The target is a DUF3310 domain-containing protein, possibly a single domain of it: MSEDLVNHPPHYTNGKLETIDRIEDTLSPVEFQGYCKGNVLKYLSRAEYKGNPMTDYEKAQWYLNRMIKSLREA

The starting antibody Fv, numbered sequentially along each chain: VH: EVQLLESGGGLEQPGGSLRLSCVVSGFDFDDLIMNWVRQAPGKGLEWVAIINPGLGSIYHADSVKGRFTISRDDSKNTLFLQMNNLRAEDTAVYYCTTPPVGEGSGGKFFWGQGTLVTVSS VL: DIVMTQSPLSLPVSPGEPASISCRSTQSLLRKRHNFLDWYLQKPGQSPQLLIYLVSNRASGVPDRFSGSGSGTYFTLKISRVEAEDFGVYYCVQFNPFSMTFGQGTKLEIK

Predicted structure:
């Protein structure tokens, strides 16, 4: 259930707080999910025209994972 | 390795114009929130403008609103600051700075070395 | 607009002594879960460098003698033992994806 978070307090967990976390904190959940989805669409659409398609596919995956995480927490 | 290089500074008269450039290498330009920040001689840091392509947002400080315009050219990995109607108080070193949004930055901010703008009669 | 006010503006210290710098904002810097307050150091002749982000998180390579704390409208940067490389101007900074705001700076200088 939720006992792991209660029984293992994260007071020394220095999770890396990245710029996308500031964006998420600033936006509503729906806005943040839209932001992530827009970036997925951008990187998928440009992948074959920017010279290194795999990098763009990996970026699209990264934003999709962030979107899914937000949806799960909503 | 992310590198930012500003250019385009120089001496100008009040009422004149300059365009600053910041060329970015070592990271995907499309993932960058970009800022211009300036520092007058002997003074502190002052934010000038921000552009966030992922959010589609552009903002300018009140002190430069209507005179300065931030923009970018994604094909050249270049950030610009168009400075019109220059005033003596615009004299400063101008820095471009970015916290990359996507994978690879670890929350770091990157800063250029700055370019000097001098506005005097 | 958010105004950031640092105290003191000049802080003479001897190497080995502790130092403490405060920062107040005219509006709360707390968003949902995080206070958007960072600390920068600008050494003479250099570009600013990030020390602390989101109140208390040390940037990569920043020694543990630097610590940050605070919430809402009042924040503190502490240096437990000042070293020779720590002298320069310290800025508190509000950053969100829409703007940055700097305090006036605190010059940490040799007593």
């Amino acid at each position: 259930m939720s006992e792991d978070l209660v029984n293992h307090p994260p007071h020394y967990t220095n999770g890396k707080l990245e710029t996308i976390d500031r964006i998420e904190d600033t936006l509503s959940p729906v806005e943040f999910q839209g932001y992530c989805k827009g970036n997925v669409l951008k990187y998928l659409s440009r992948a074959e025209y920017k010279g290194n398609p795999m990098t763009d596919y990996e970026k699209a995956q990264w934003y999709l994972n962030r979107m899914i995480k937000s949806l799960r927490e909503a | 390795e992310v590198q930012l290089l500003e250019s385009g500074g120089g001496l100008e008269q009040p009422g004149g114009s300059l365009r600053l450039s910041c060329v970015v290498s070592g990271f995907d330009f499309d993932d960058l929130i970009m800022n211009w920040v300036r520092q007058a001689p002997g003074k502190g840091l002052e934010w000038v403008a921000i552009i966030n392509p992922g959010l589609g947002s552009i903002y300018h400080a009140d002190s430069v609103k209507g005179r300065f315009t931030i923009s970018r050219d994604d094909s050249k990995n270049t950030l610009f600051l168009q400075m019109n109607n220059l005033r003596a108080e615009d004299t400063a070193v101008y820095y471009c700075t970015t916290p990359p949004v996507g994978e690879g930055s670890g929350g770091k901010f990157f800063w250029g070395q700055g370019t000097l703008v001098t506005v005097s009669s | 607009d958010i105004v950031m006010t640092q105290s003191p503006l000049s802080l003479p210290v001897s190497p080995g002594e502790p130092a403490s710098i405060s920062c107040r904002s005219t509006q709360s810097l707390l968003r949902k879960r995080h206070n958007f307050l960072d600390w920068y150091l600008q050494k003479p002749g250099q570009s600013p460098q990030l020390l602390i982000y989101l109140v208390s998180n040390r940037a990569s390579g920043v020694p543990d003698r630097f610590s940050g704390s605070g919430s809402g409208t009042y924040f503190t940067l502490k240096i437990s033992r000042v070293e020779a490389e720590d002298f320069g101007v310290y800025y508190c900074v509000q950053f969100n994806p829409f703007s940055m705001t700097f305090g006036q700076g605190t010059k940490l200088e040799i007593k």

All structures and effects on binding described here are computed predictions, not laboratory measurements.

What happens when heavy D31K in CDR-H1 is combined with heavy V101W in CDR-H3?

Result: The mutant is disfavored by the calculation, and the starting design remains the current lead. Heavy D31 originally hydrogen-bonds to target Y63, while heavy V101 rests against target I20 and I23. The mutant cannot be placed reliably, so its contacts are unknown. Lysine may forfeit the hydrogen bond, or tryptophan may be too large for the hydrophobic patch.

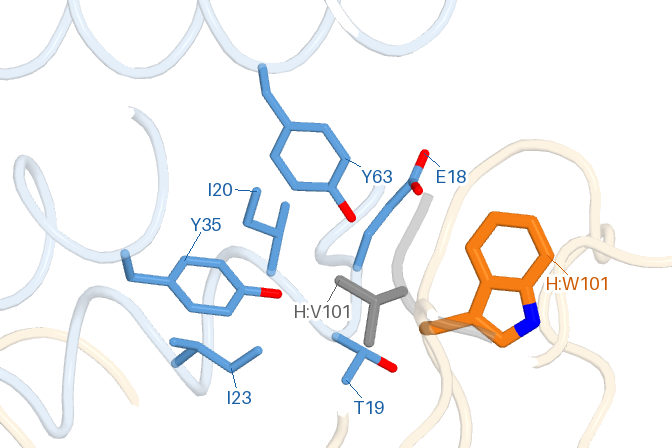
Heavy V101W is overlaid on the earlier pose near target I20, I23 and Y63, with the old side chain gray, the new one orange and target residues blue. The close-ups each come from a single predicted structure, whose polar contacts are dashed; the description keeps to bonds found in a majority of the models.

How does heavy P99V, in CDR-H3, compare?

Result: The calculation is essentially indifferent, so proline stays. Both small nonpolar side chains lie against target T19, which may explain the tie. Elsewhere, light F98 gains contact with target L27 and heavy L55 loses contact with target Y35.

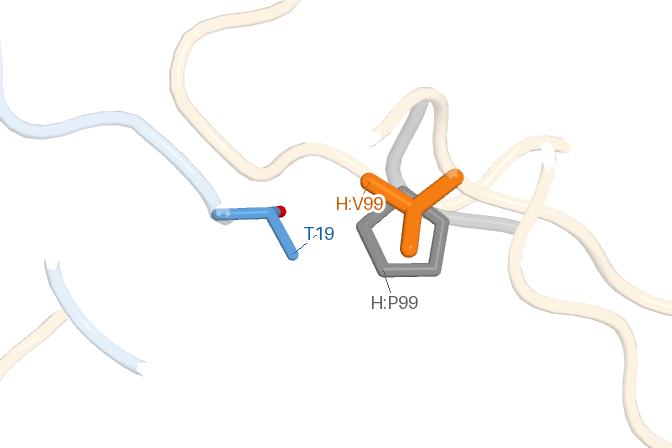
Heavy P99V is shown beside target T19.

What follows from light D38N in CDR-L1 together with light F95R in CDR-L3?

Result: This pair is strongly disfavored and is dropped. In the current lead, both positions hold target R22: light D38 through a salt bridge, light F95 through packing and a backbone hydrogen bond. No dependable pose emerges for the mutant, but removing a negative charge and adding a positive one beside an arginine plausibly turns attraction into repulsion.

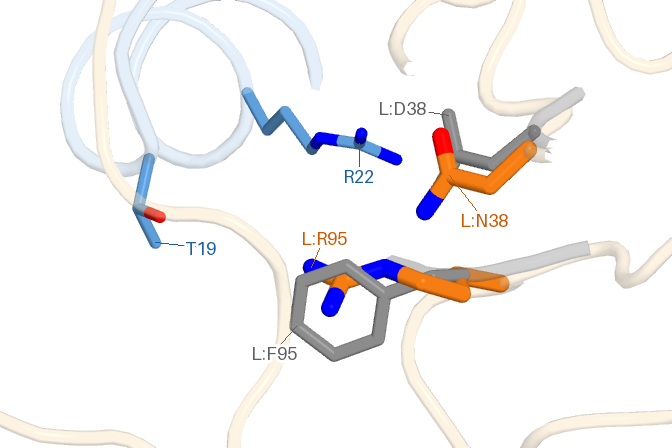
Light F95R and D38N are overlaid on the earlier pose near target T19 and R22.

How do heavy D28Y in CDR-H1 and heavy L55M in CDR-H2 fare?

Result: The calculation disfavors them, and neither is kept. Heavy D28 forms salt bridges with target R46 and K59, despite the like charge of target D56 nearby, and heavy L55 leans on target Y35. The mutant's placement is uncertain. Neutral tyrosine cannot preserve those salt bridges, a likely cost, though methionine may also contribute.

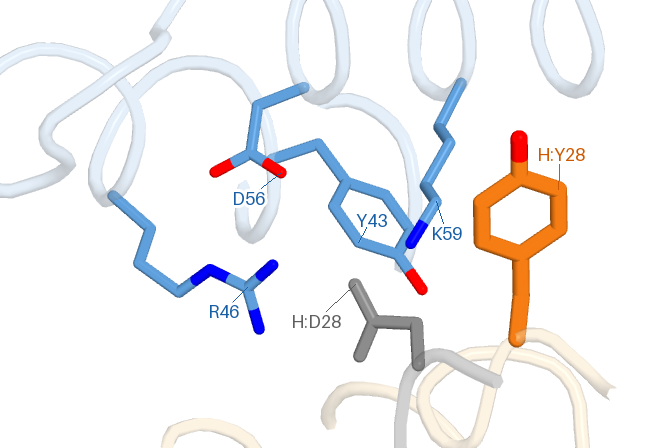
Heavy D28Y appears among target Y43, R46, D56 and K59.

What does light F36L do in CDR-L1?

Result: It is favored by the calculation and enters the current lead. Phenylalanine lies against target R22 and D25, whereas leucine keeps only the R22 contact, and light F98 now reaches target L27. A smaller hydrophobic side chain may let the neighboring loops settle more comfortably against the helix.

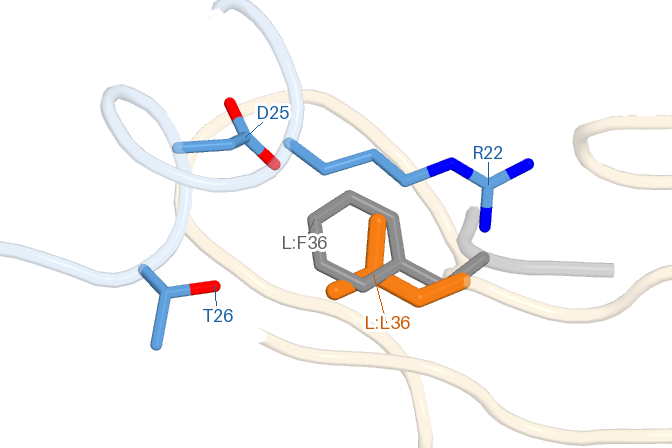
Light F36L is shown with target R22, D25 and T26.

What if CDR-H1 takes both heavy D30S and heavy D31T?

Result: The mutant is strongly disfavored, so both aspartates stay. Heavy D30 forms a salt bridge with target R46 and a backbone hydrogen bond to target K42, while heavy D31 bonds to target Y63. The new contacts cannot be assigned with confidence. Small neutral side chains probably complement this basic surface less well than acids do.

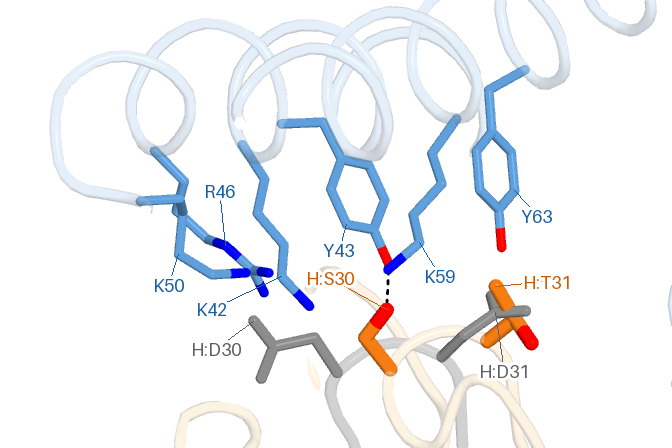
Heavy D30S and D31T appear near target K42, R46, K59 and Y63.

Where do heavy V101Y in CDR-H3 and light K32T in CDR-L1 leave the design?

Result: Disfavored by the calculation, they are set aside. Heavy Y101 touches and hydrogen-bonds to target Y63, but gives up valine's packing against target I20 and I23 and its backbone bond with I20. Light T32 exchanges lysine's bond to the target L27 backbone for hydrogen bonds with target D25. Heavy D28 also loses its salt bridge to target R46, while heavy D30 gains one to target K59. The new polar contacts may not repay the lost hydrophobic fit, although neither replacement is tested alone.

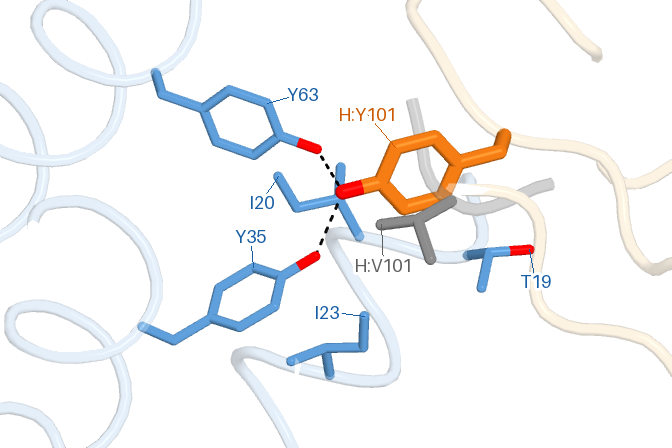
Heavy V101Y is shown with target I20, I23 and Y63.

What is the effect of heavy G107N in CDR-H3?

Result: The calculation favors it, making this mutant the current lead. Glycine only grazes target E18. Asparagine rests against that residue and hydrogen-bonds to target R22 and the target L17 backbone, while heavy G106 gains a backbone bond to target E18. The amide appears to reach polar groups that glycine leaves unused.

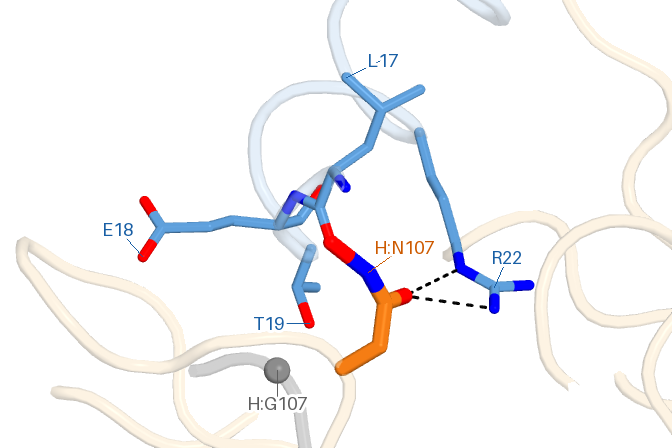
Heavy G107N appears beside target L17, E18 and R22.

What comes of pairing heavy S105D in CDR-H3 with light P97R in CDR-L3?

Result: The combination is strongly disfavored and goes no further. Heavy S105 makes a backbone hydrogen bond to target E18, and light P97 sits against target I23 and T26. Without a trustworthy mutant pose, the explanation is tentative: aspartate may repel target E18, and arginine may fit poorly in proline's compact, largely nonpolar site.

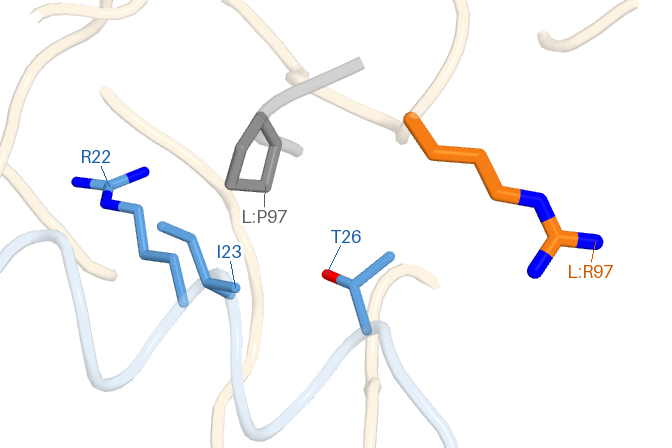
Light P97R is overlaid on the earlier pose near target R22, I23 and T26.

How does the design respond to heavy V101N in CDR-H3 plus light Y53F in the framework?

Result: The calculation strongly disfavors this mutant, and the current lead stands. Heavy V101 fits against target T19 and I23, but asparagine merely skims target E18 and T19. Light position 53 makes only marginal contact with either ring. The pose shifts, and salt bridges from heavy D28 to target R46 and heavy D31 to target K59 disappear. Losing a hydrophobic anchor could explain the movement.

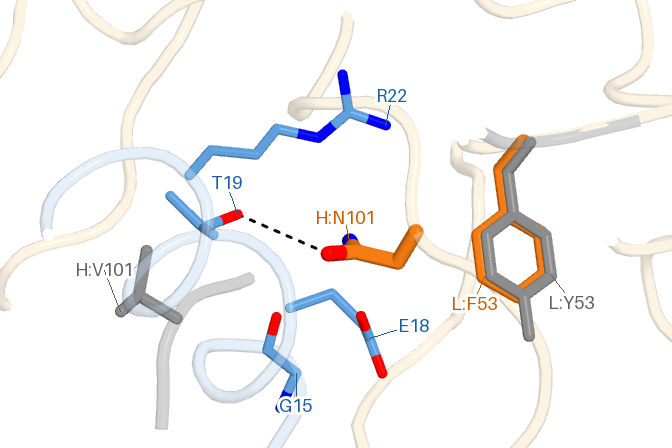
Heavy V101N and light Y53F appear near target E18, T19 and R22, with the old binder overlaid on the new pose.

What about heavy G54S in CDR-H2 alongside heavy P99I in CDR-H3?

Result: The pair is favored, and both replacements join the current lead. Where glycine hardly reaches the target, serine rests on target Y35 and hydrogen-bonds to target N39 and K42. Isoleucine contacts target T19 more loosely than proline does, and CDR-H3 loses some backbone bonds to target E18 and T19. Serine's new contacts offer a plausible explanation, but its share is not isolated.

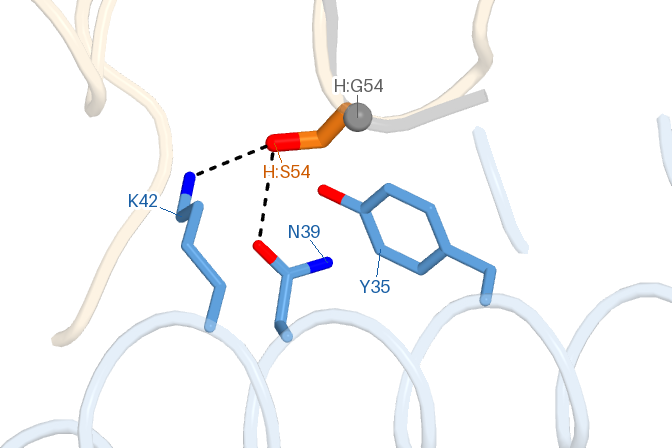
Heavy G54S is shown with target Y35, N39 and K42.

What happens when heavy N107G returns glycine to CDR-H3?

Result: The reversal is disfavored by the calculation, so asparagine stays. Its bond to the target L17 backbone vanishes, and its packing against target E18 dwindles to a faint touch. Heavy D31 also loses its salt bridge to target K59. The comparison now supports asparagine in both directions.

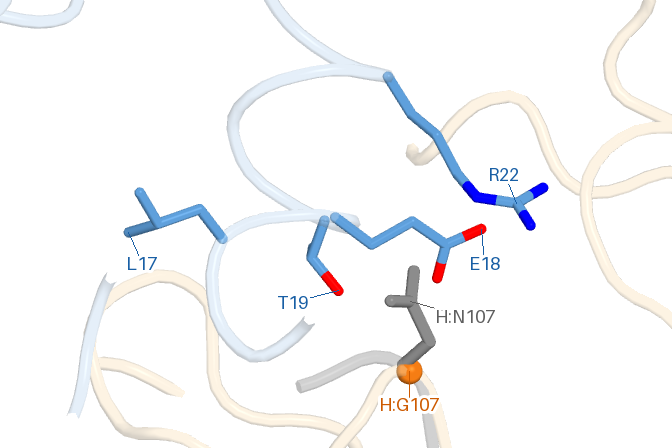
Heavy N107G appears beside target L17, E18 and R22.

How does heavy G106A, in CDR-H3, fare?

Result: It is neither favored nor disfavored, and is not adopted. Glycine's backbone bond to target T19 is lost, but heavy P100 and S105 gain backbone bonds to that same residue. The loop seems to redistribute its contacts with little net effect.

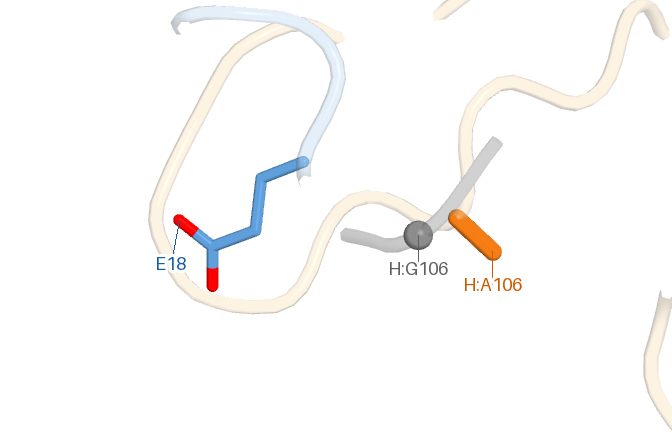
Heavy G106A is shown near target E18.

What does heavy S54D do in CDR-H2?

Result: The calculation shows no clear preference, so serine remains. Aspartate keeps the contact with target Y35 and trades hydrogen bonds to target N39 and K42 for a salt bridge with K42. These arrangements appear to be of similar value.

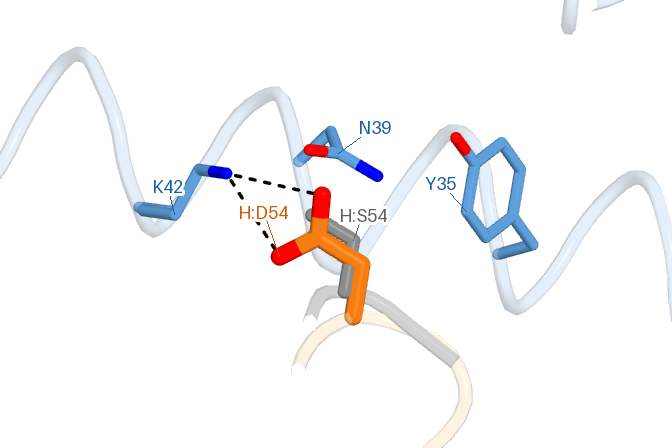
Heavy S54D appears with target Y35, N39 and K42.

What if heavy G104D in CDR-H3 accompanies light Y53F in the framework?

Result: The mutant comes out about level with the current lead and is not kept. Heavy D104 retains the backbone bond to target E18 and adds a salt bridge to target K16, perhaps offset by repulsion from E18. Light F53, like tyrosine, only brushes target L17 and R22, and light F95 loses its backbone bond to target R22. The tie hints that heavy V101N is the costlier partner in the earlier pairing with light Y53F.

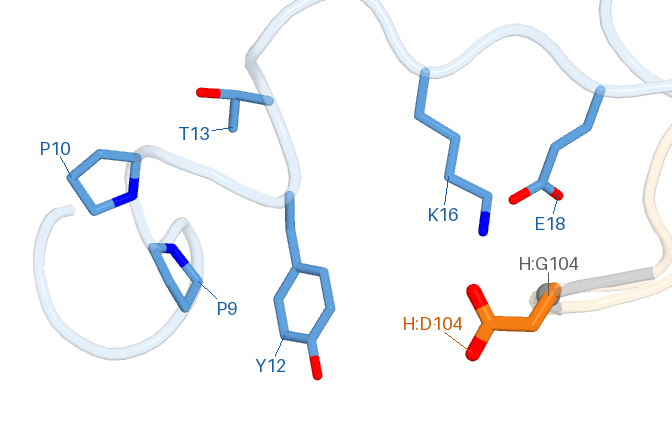
Heavy G104D is shown near target K16 and E18.

How do heavy P53E in CDR-H2 and heavy G106D in CDR-H3 compare with the current lead?

Result: Together they are favored by the calculation, and both are carried forward. Heavy position 53 has no consistent target contact before or after. Heavy D106 loses glycine's backbone bond to target T19 and only skirts target K16 and T19. Elsewhere, heavy S105 gains bonds to the target T19 backbone and heavy D30 gains a backbone bond to target Y43, while heavy N107 stops packing against target E18. The replaced residues' own contacts do not explain the gain, which may come from altered loop shape.

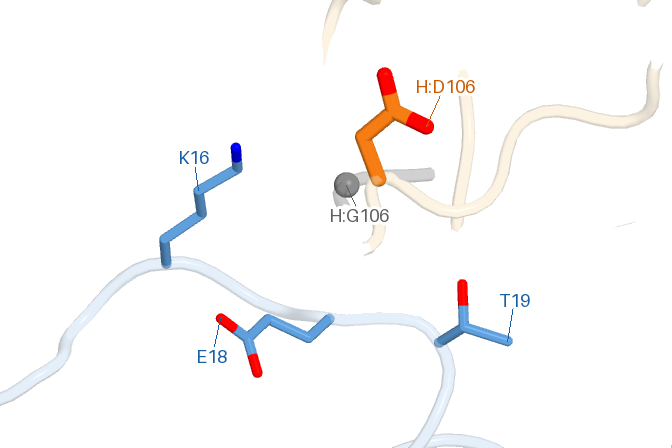
Heavy G106D appears near target K16, E18 and T19.

The best design overall carries light F36L and heavy P53E, G54S, P99I, G106D and G107N. The calculation strongly favors it over the start and predicts its interface with confidence.

Its sequence: VH: EVQLLESGGGLEQPGGSLRLSCVVSGFDFDDLIMNWVRQAPGKGLEWVAIINESLGSIYHADSVKGRFTISRDDSKNTLFLQMNNLRAEDTAVYYCTTIPVGEGSDNKFFWGQGTLVTVSS VL: DIVMTQSPLSLPVSPGEPASISCRSTQSLLRKRHNLLDWYLQKPGQSPQLLIYLVSNRASGVPDRFSGSGSGTYFTLKISRVEAEDFGVYYCVQFNPFSMTFGQGTKLEIK

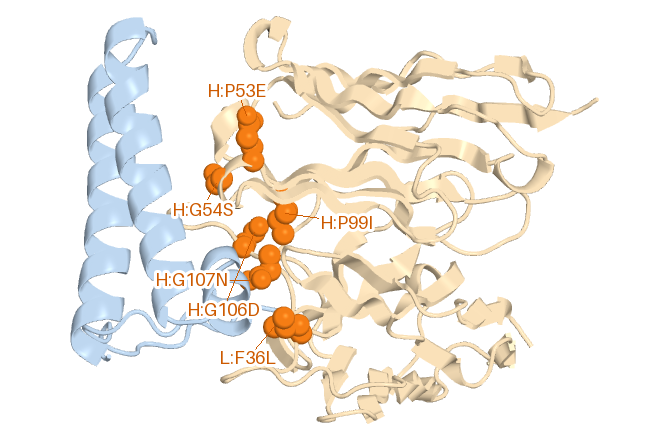
The whole final complex shows the target in pale blue, the binder in pale orange and side chains that differ from the start as orange spheres.

For this target, the predictions favor acids facing its basic residues: heavy D28, D30 and D31 toward target R46 and K59, and light D38 toward target R22. Light L36, L54 and F95 also surround R22, with leucine preferred to phenylalanine at light 36, while light R31, K32, R33 and H34 gather around target D25.

Against target I20, I23 and T26, the favored designs keep compact nonpolar side chains, heavy V101 and light P97. Short polar side chains suit positions within reach of hydrogen-bond partners: asparagine at heavy 107 by target L17 and R22, and serine or aspartate at heavy 54 by target K42.

The predictions argue against removing the interface acids, putting large aromatic or polar residues at heavy 101, and placing arginine at light 95 or 97. These warnings all come from paired replacements, so the cost of each one alone remains an inference.